# Recognition of a ubiquitin-like domain by a helical minibinder

A surface that mixes flexible methionines, an exposed strand and scattered charges poses a problem of fit: a partner must cover the nonpolar side chains without stranding polar groups away from water. Such a site lay on the ubiquitin-like domain-containing protein from the Parcubacteria group, which an 87-residue minibinder approached with its second and third helices. All structures and binding effects described here, however plausible, were computed rather than measured.

Target sequence: MNEEDMRKMAEDMSKISGVPKPVFLKIQYDGELQKITGKAEHSMFISEGATFSYLLHNIFIEYPEIAKRYSPGTLGFCIDGVPPKMHTPLFAGDTIIFSVPFHYSPE

Starting binder sequence: PSPKELAAIAKRRKEILDKQEKTVDKIAELAKKQTPKNRKIIEKYVKGFREAIKEDRARPVEEVNLDDLELMLNLIRLNNDVVAALQ

Predicted structure:
């Protein structure tokens, strides 16, 4: 199924629930996290205005090894250069950068 | 792509499609709790995803796009939340 078909199906579901339409986000990973994900970036559908905590939960479902290797306090997050809060709403075209801060050493 | 790379893609495809199928099955179960009108809409949605999963399982491995499969799984999970909100 291609992206256009998925968008059409998502619109039908949005209409029956009244929940905001899905929008695309871009997720980017630093070099350390790429060792787990195997990719520098990928796209994601999310309901417009959904919270950052919802996004984080979905990332941990997809890459449970991130959660196993790094406690939540050791991960860094940025949206357009600004650290999000757990309740920060996400919007179309947002790029979310996941990183392991250089200031934290496991040694 | 090397035979080793193709085997890894096939394994990852199976993992993703198995997850998609389980999530679609959960959506189908939640649909039973909806009004008859909304249930028909959701059942059409479920049928479409089941057909897409079948097509993706049968695709030659060298034609597989794992990023598209990951995006489909993400959409199905999001829509599972939409169906749950209808309860």
């Amino acid at each position: 199924m291609n992206e256009e078909d998925m968008r059409k199906m998502a619109e039908d579901m949005s209409k029956i629930s009244g929940v905001p339409k899905p929008v695309f986000l871009k997720i980017q990973y630093d070099g350390e996290l790429q060792k787990i994900t195997g990719k520098a970036e990928h796209s994601m559908f999310i309901s417009e205005g959904a919270t950052f905590s919802y996004l984080l939960h979905n990332i941990f479902i997809e890459y449970p090894e991130i959660a196993k290797r790094y406690s939540p306090g050791t991960l860094g997050f940025c949206i357009d250069g600004v650290p999000p809060k757990m309740h920060t709403p996400l919007f179309a075209g947002d790029t979310i950068i996941f990183s392991v801060p250089f200031h934290y050493s496991p040694e | 792509p090397s035979p080793k790379e193709l085997a890894a893609i096939a394994k990852r495809r199976k993992e993703i499609l198995d997850k998609q199928e389980k999530t679609v099955d959960k959506i189908a179960e939640l649909a039973k709790k909806q009004t008859p009108k909304n249930r028909k809409i959701i059942e059409k949605y479920v049928k479409g995803f089941r057909e897409a999963i079948k097509e993706d399982r049968a695709r030659p491995v060298e034609e597989v796009n794992l990023d598209d499969l990951e995006l489909m799984l993400n959409l199905i999970r999001l829509n599972n939340d939409v169906v749950a909100a209808l309860q």

Every change was made in the binder, and each variant was compared with the parent sequence, the best design up to that point.

1. Asn80→Ser and Val82→Ile lay in helix 3, where Asn80 had no steady partner and Val82 rested on target Val19. The pair was expected to leave the complex about as strong, and the parent stayed. Ile82 still met Val19 and Ser80 remained free, so the extra carbon apparently gained little.

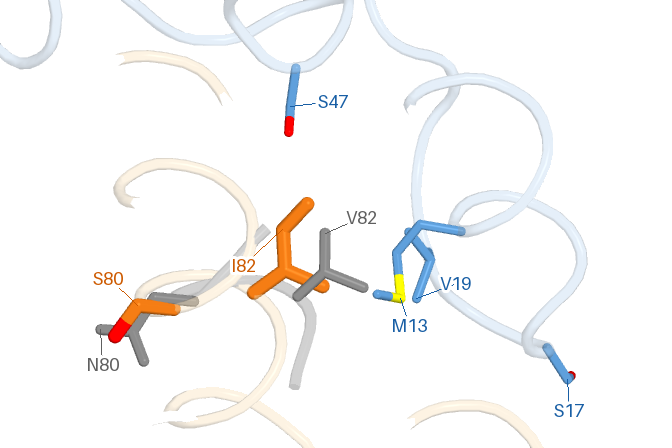
Val82→Ile and Asn80→Ser near target Met13, Ser17, Val19 and Ser47, with old side chains gray, new ones orange and target residues blue. Dashes in these pictures mark polar contacts in a single prediction; some don't hold up in repeat predictions, and the text doesn't count them.

2. Ile41→Val and Leu86→Phe altered two contacts with target Ile16. Alongside them, Asn74→Met replaced a hydrogen bond to the backbone of target Phe45, and Leu78→Phe a residue lying against Pro22, Phe45 and Ile46. There was reason to expect much weaker binding. No reliable complex emerged; the forfeited hydrogen bond was one possible cause among several.

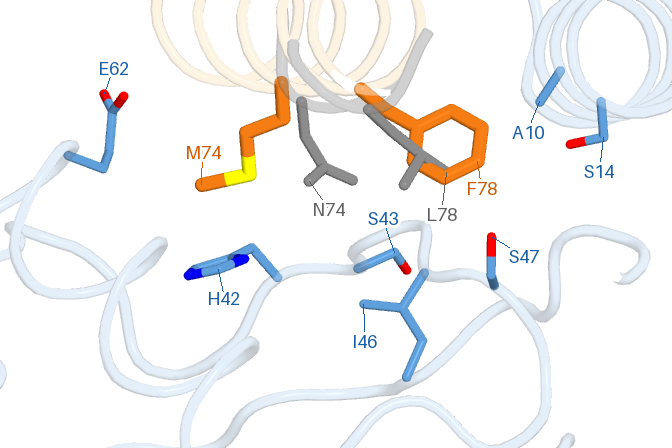
Leu78→Phe and Asn74→Met with target residues including Ala10, Ser43, Ile46 and Ser47.

3. Ala52→Met enlarged a helix 2 residue touching target Met1, while Leu78→Phe again altered the contact with Pro22, Phe45 and Ile46. With both introduced, binding was predicted to weaken greatly. Met52 kept Met1, but Phe78 left the target's strand for Ala10, Met13, Ser14 and Val19, retaining only Pro22. The ring may not have fitted where leucine had.

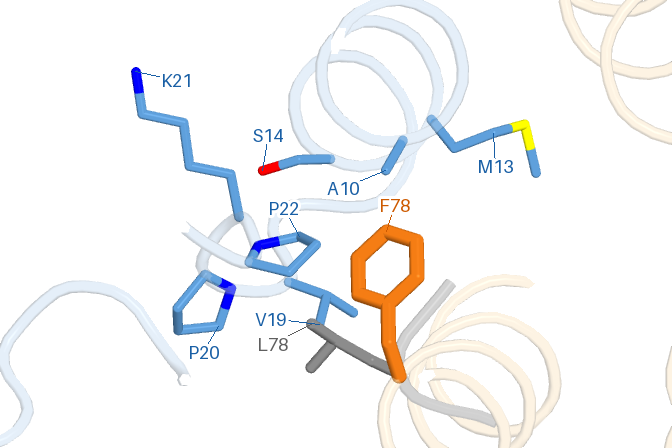
Leu78→Phe among target Ala10, Met13, Ser14, Val19 and Pro22, with the old binder laid onto the new pose.

4. Asp67→Tyr, Leu75→Arg, Asn79→Tyr and Leu86→Val ran along helix 3. The old residues had, respectively, formed a salt bridge with target Lys39, covered Met6, Ala10 and Phe45, touched Met13, and touched Ile16. Against the parent, predicted binding was far worse, with no dependable pose. Losing an ion pair and placing a charge on a nonpolar patch could both have contributed.

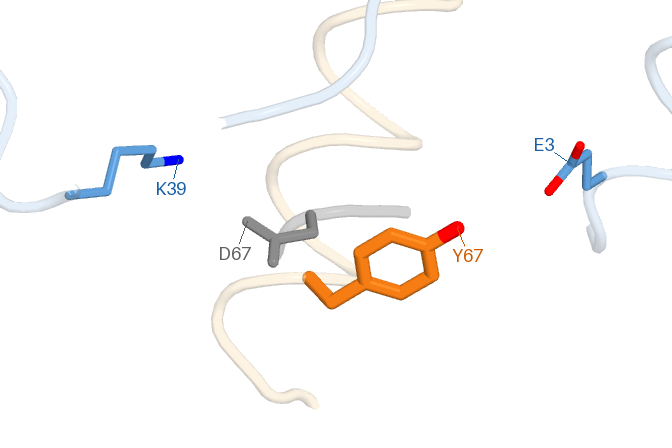
Asp67→Tyr beside target Glu3 and Lys39, with the variant laid onto the earlier design's pose.

5. Phe49→Leu removed a ring from target Met9, and Leu78→Met unbranched the side chain against Pro22, Phe45 and Ile46. These changes were expected to weaken the complex severely, and its arrangement became uncertain. Both were nonpolar, which suggested that shape mattered too.

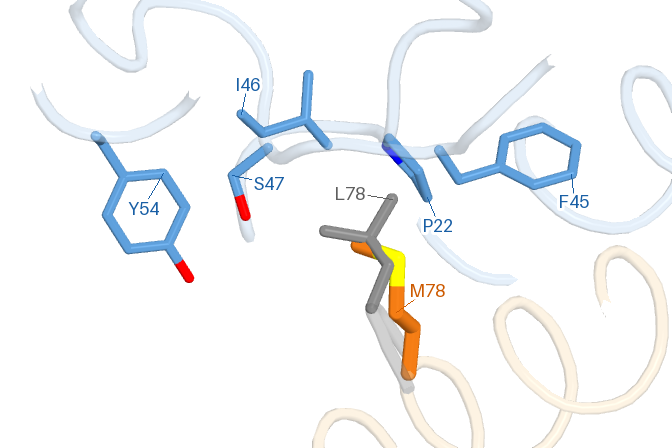
Leu78→Met with target Pro22, Phe45, Ile46, Ser47 and Tyr54.

6. Tyr45→Ile and Ala52→Leu lay in helix 2, where tyrosine had covered target Met9 and Met13 and alanine had touched Met1. There was reason to expect stronger binding, and this variant became the parent. Ile45 added Asp12 and Ile16 to its partners, Leu52 added Met9, and binder Asn38 gained a hydrogen bond to the backbone of target Ser17. Replacing the bulky ring may have let the helix settle closer.

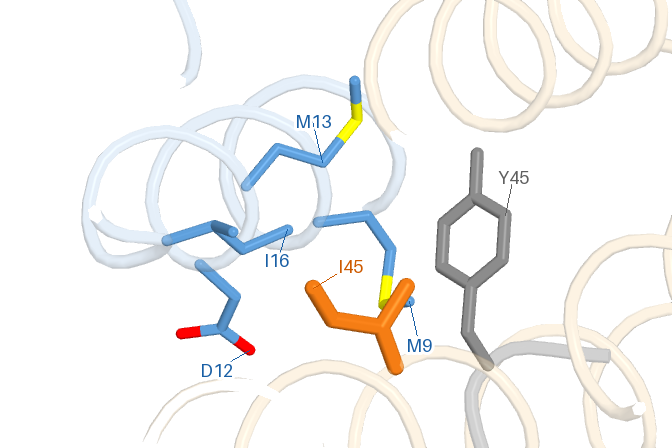
Tyr45→Ile against target Met9, Asp12, Met13 and Ile16.

7. Ile45→Met altered the contact with target Met9, Asp12, Met13 and Ile16, while Asn74→Tyr removed the amide bonded to the backbone of target Phe45. Once they were introduced, predicted binding fell sharply and no credible pose remained. A small amide suits an exposed strand edge, and tyrosine probably could not substitute, although Met45 may have shared responsibility.

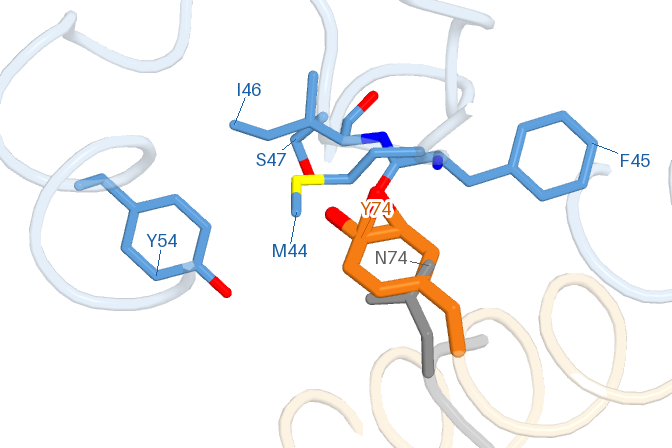
Asn74→Tyr beside target Met44, Phe45, Ile46, Ser47 and Tyr54.

8. Leu71→Glu and Leu75→Arg changed the middle of helix 3. Leu71 had nestled among target Met6, Phe24, Ser43, Met44 and Phe45, and Leu75 against Met6, Ala10, Met13 and Phe45. Modelled binding was judged far worse than the parent's, and the binder found no convincing placement. Stripping water from two charges on this oily surface was presumably too costly.

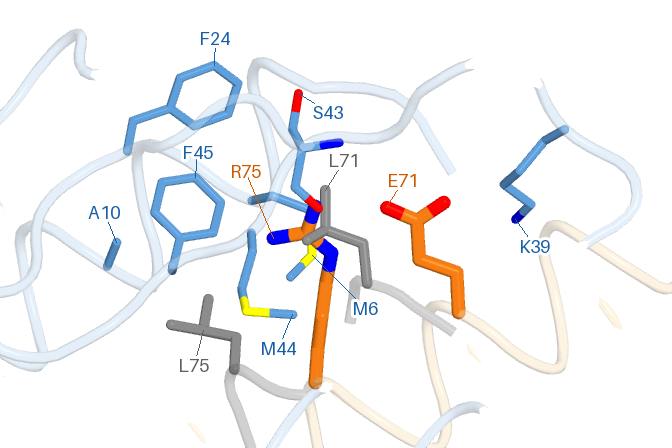
Leu71→Glu and Leu75→Arg with target residues including Met6, Ala10, Phe24 and Phe45.

9. Leu71→Phe put a ring into the same hollow, and Val83→Gln replaced a residue that only grazed target Ile16. The pair was expected to weaken the complex greatly. Both kept their partners, while binder Leu78 lost target Pro22 and binder Glu70 gained a salt bridge to Lys39. These shifts did not explain so large a loss, though crowding was possible.

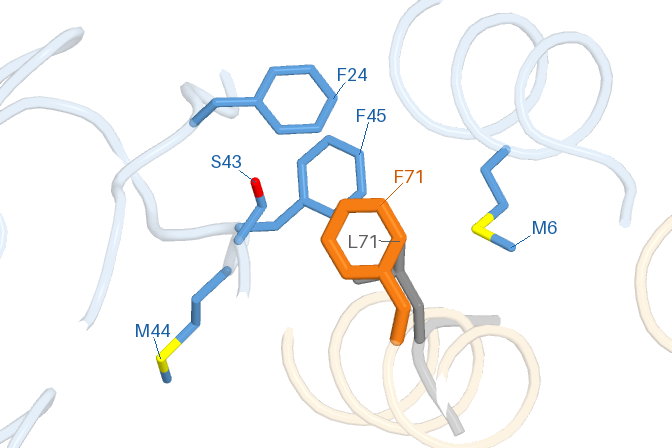
Leu71→Phe among target Met6, Phe24, Ser43, Met44 and Phe45.

10. Asp56→Phe changed a helix 2 neighbour of target Met1, and Leu71→Gln made the occupant of the Met6–Phe45 hollow polar. There was reason to expect far weaker binding, and no trustworthy complex formed. Even a neutral amide may have been too polar there, though its effect was not isolated.

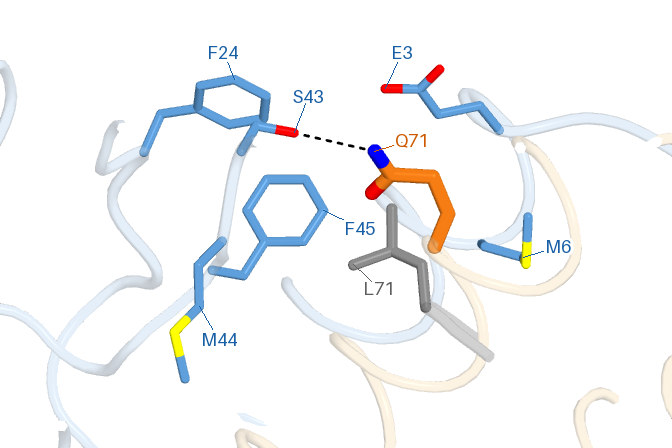
Leu71→Gln with target Glu3, Met6, Phe24, Ser43, Met44 and Phe45.

11. Gly48→Pro lay in helix 2, just brushing target Met9, and Val82→Asn replaced a residue against the loop at Val19 and Pro20. With these introduced, binding was predicted to improve, and the variant became the parent. Pro48 remained marginal and Asn82 kept Val19. Binder Val83 and Leu86 gained target Met13 and Ile16, respectively, while Asn38 lost Ser17. Proline usually strains a helix, and the contacts gave no clear reason for the gain.

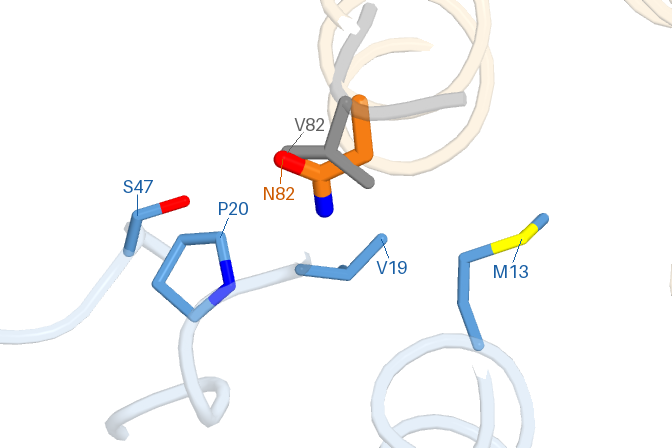
Val82→Asn near target Met13, Val19, Pro20 and Ser47.

12. Ile45→Leu and Leu52→Ala altered contacts with target Asp12 and Met13, and with Met1 and Met9. Asp81→Asn changed a hydrogen-bond partner of target Tyr54, and Asn82→Asp a neighbour of Val19. Predicted binding was judged roughly equivalent, so the parent stayed. Leu45 added Ile16, and Asp82 added Pro20 and a hydrogen bond to Ser47, whereas Ala52 lost Met9 and Asn81 lost Tyr54. Gains and losses may have cancelled.

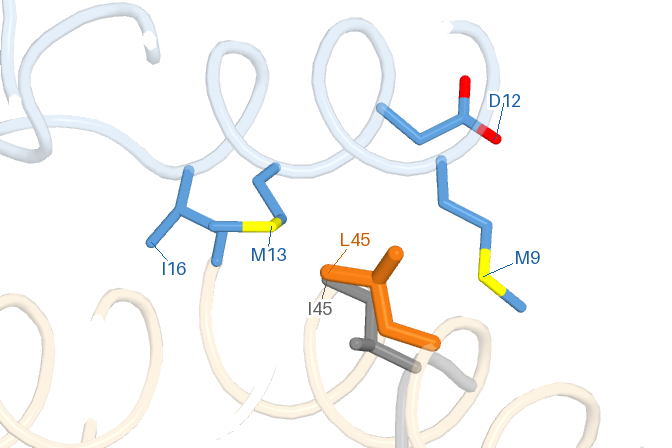
Ile45→Leu against target Met9, Asp12, Met13 and Ile16.

13. Glu70→Tyr removed a negative charge close to target Glu62, while Leu71→Phe again enlarged the residue between Met6 and Phe45. Together they were expected to weaken the complex drastically. Tyr70 lay against Glu62, Phe71 lost Met44, and binder Asp68 left Met6. Any relief of repulsion was evidently outweighed, perhaps by the ring's poor fit at position 71.

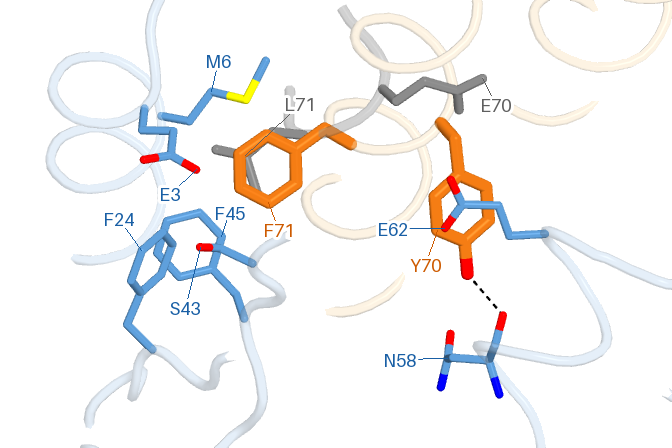
Leu71→Phe and Glu70→Tyr with target residues including Met6, Phe24, Phe45 and Glu62.

14. Arg12→Leu lay in helix 1, with no steady target contact. Ile41→Val, Ile42→Val and Leu86→Met changed three residues around target Ile16, the last also touching Val19. There was reason to expect weaker binding. Leu12 stayed free, Val42 kept Ile16, Val41 lost it, and Met86 moved to Ser17. Although binder Ile27 and Ile45 reached Ile16, its original enclosure had probably fitted better.

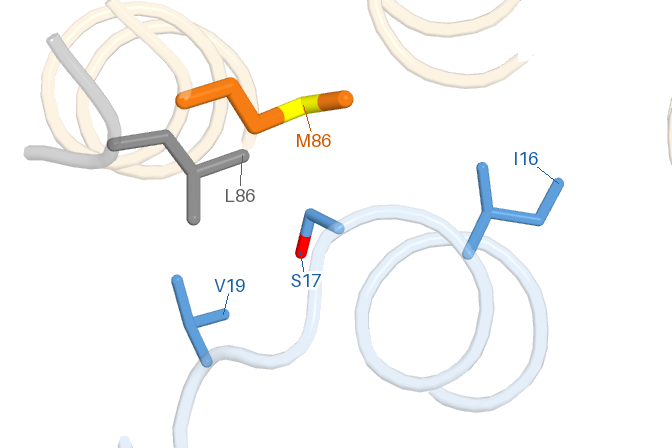
Leu86→Met beside target Ile16, Ser17 and Val19.

15. Ile42→Leu, Asp68→Ile, Leu78→Met and Asn79→Tyr replaced residues touching, respectively, target Ile16, Met6, the Phe45–Ile46 pair and Met13. With all four introduced, predicted binding was far weaker. Yet Leu42 held Ile16, Ile68 added Met1 and Asn2, Met78 added Met13 and Pro22, and Tyr79 hydrogen-bonded to the backbone of Met9 and Met13. Binder Ile45 and Val83 lost Met13, hinting that the newcomers had displaced useful packing.

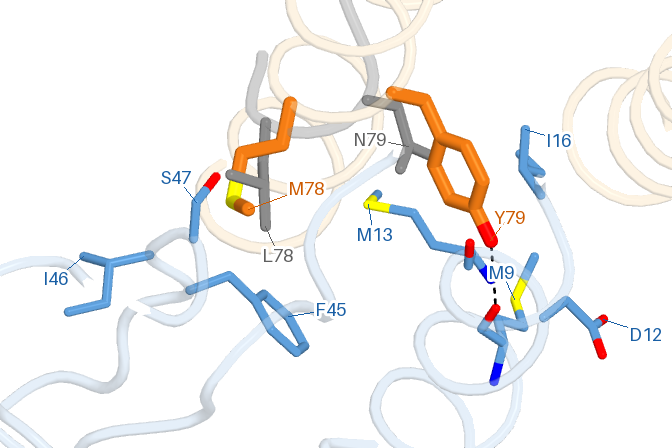
Leu78→Met and Asn79→Tyr with target residues including Met9, Met13, Phe45 and Ile46.

16. Leu52→Ala trimmed a contact with target Met1 and Met9, and Arg77→Lys changed a residue with no steady partner. Asn79→Leu and Val83→Leu altered two neighbours of target Met13. Modelled binding was judged better, and this variant became the parent. Ala52 kept only Met1, Lys77 stayed free, Leu79 lay on Met13, Leu83 skimmed Ile16 and Val19, and binder Asn38 regained its bond to Ser17. Leucine plausibly suited methionine's nonpolar side chain better than an amide had, but no change was tested alone.

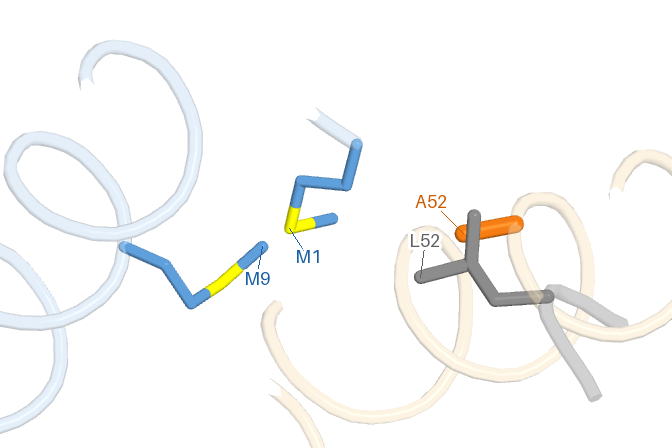
Leu52→Ala beside target Met1 and Met9.

17. Leu71→Met and Met72→Leu exchanged adjacent side chains. Leu71 had touched target Glu3, Met6, Ser43, Met44 and Phe45, and Met72 had touched Met1 and Met6. The exchange was expected to weaken the complex, and the parent stayed. Met71 traded Met44 for Phe24, Leu72 kept both partners, and binder Phe49 lost target Met1. With composition unchanged, shape was the likely cause.

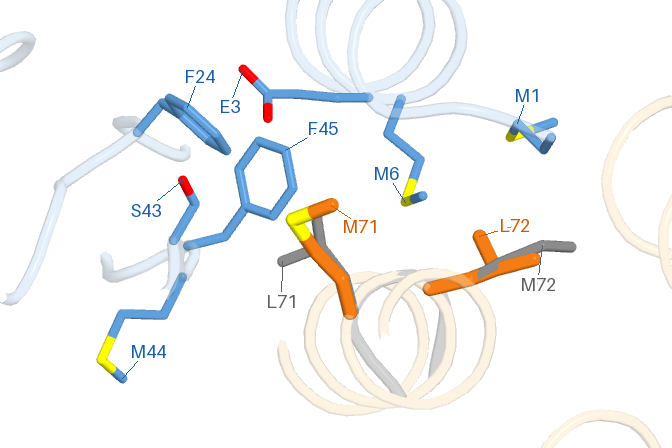
Leu71→Met and Met72→Leu with target residues including Met1, Met6, Met44 and Phe45.

The best design was variant 16, which carried Tyr45→Ile, Gly48→Pro, Arg77→Lys, Asn79→Leu, Val82→Asn and Val83→Leu. It was predicted to bind far better than the starting binder, in a confidently modelled complex.

Final binder sequence: PSPKELAAIAKRRKEILDKQEKTVDKIAELAKKQTPKNRKIIEKIVKPFREAIKEDRARPVEEVNLDDLELMLNLIKLLNDNLAALQ

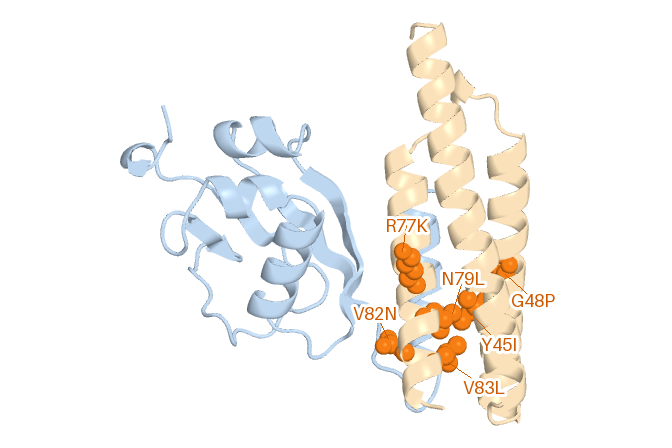
The whole final complex, with the target pale blue, the binder pale orange and side chains differing from the start as orange spheres.

Since changes always came in groups, the lessons for single positions remained inferences. The predictions favored a row of leucines at binder positions 71, 75, 78 and 79, covering target Met6, Met13, Phe45 and Ile46. They also favored a branched aliphatic residue at binder position 45 against target Met13, Phe49 over Met9, Met72 on Met1 and Met6, and isoleucines at 41 and 42 around Ile16. Binder position 52 accepted alanine or leucine.

Polar groups were favored where they had partners: binder Asn74 and Asn38 at the backbone of target Phe45 and Ser17, Asp67 beside Lys39, and Asn82, which reached Ser47 in the final model. The predictions argued against charge at binder positions 71 and 75, an amide at 71, phenylalanine or methionine at 71 and 78, tyrosine at 79, and loss of Asn74. Above all, they favored closely fitting side chains over added bulk.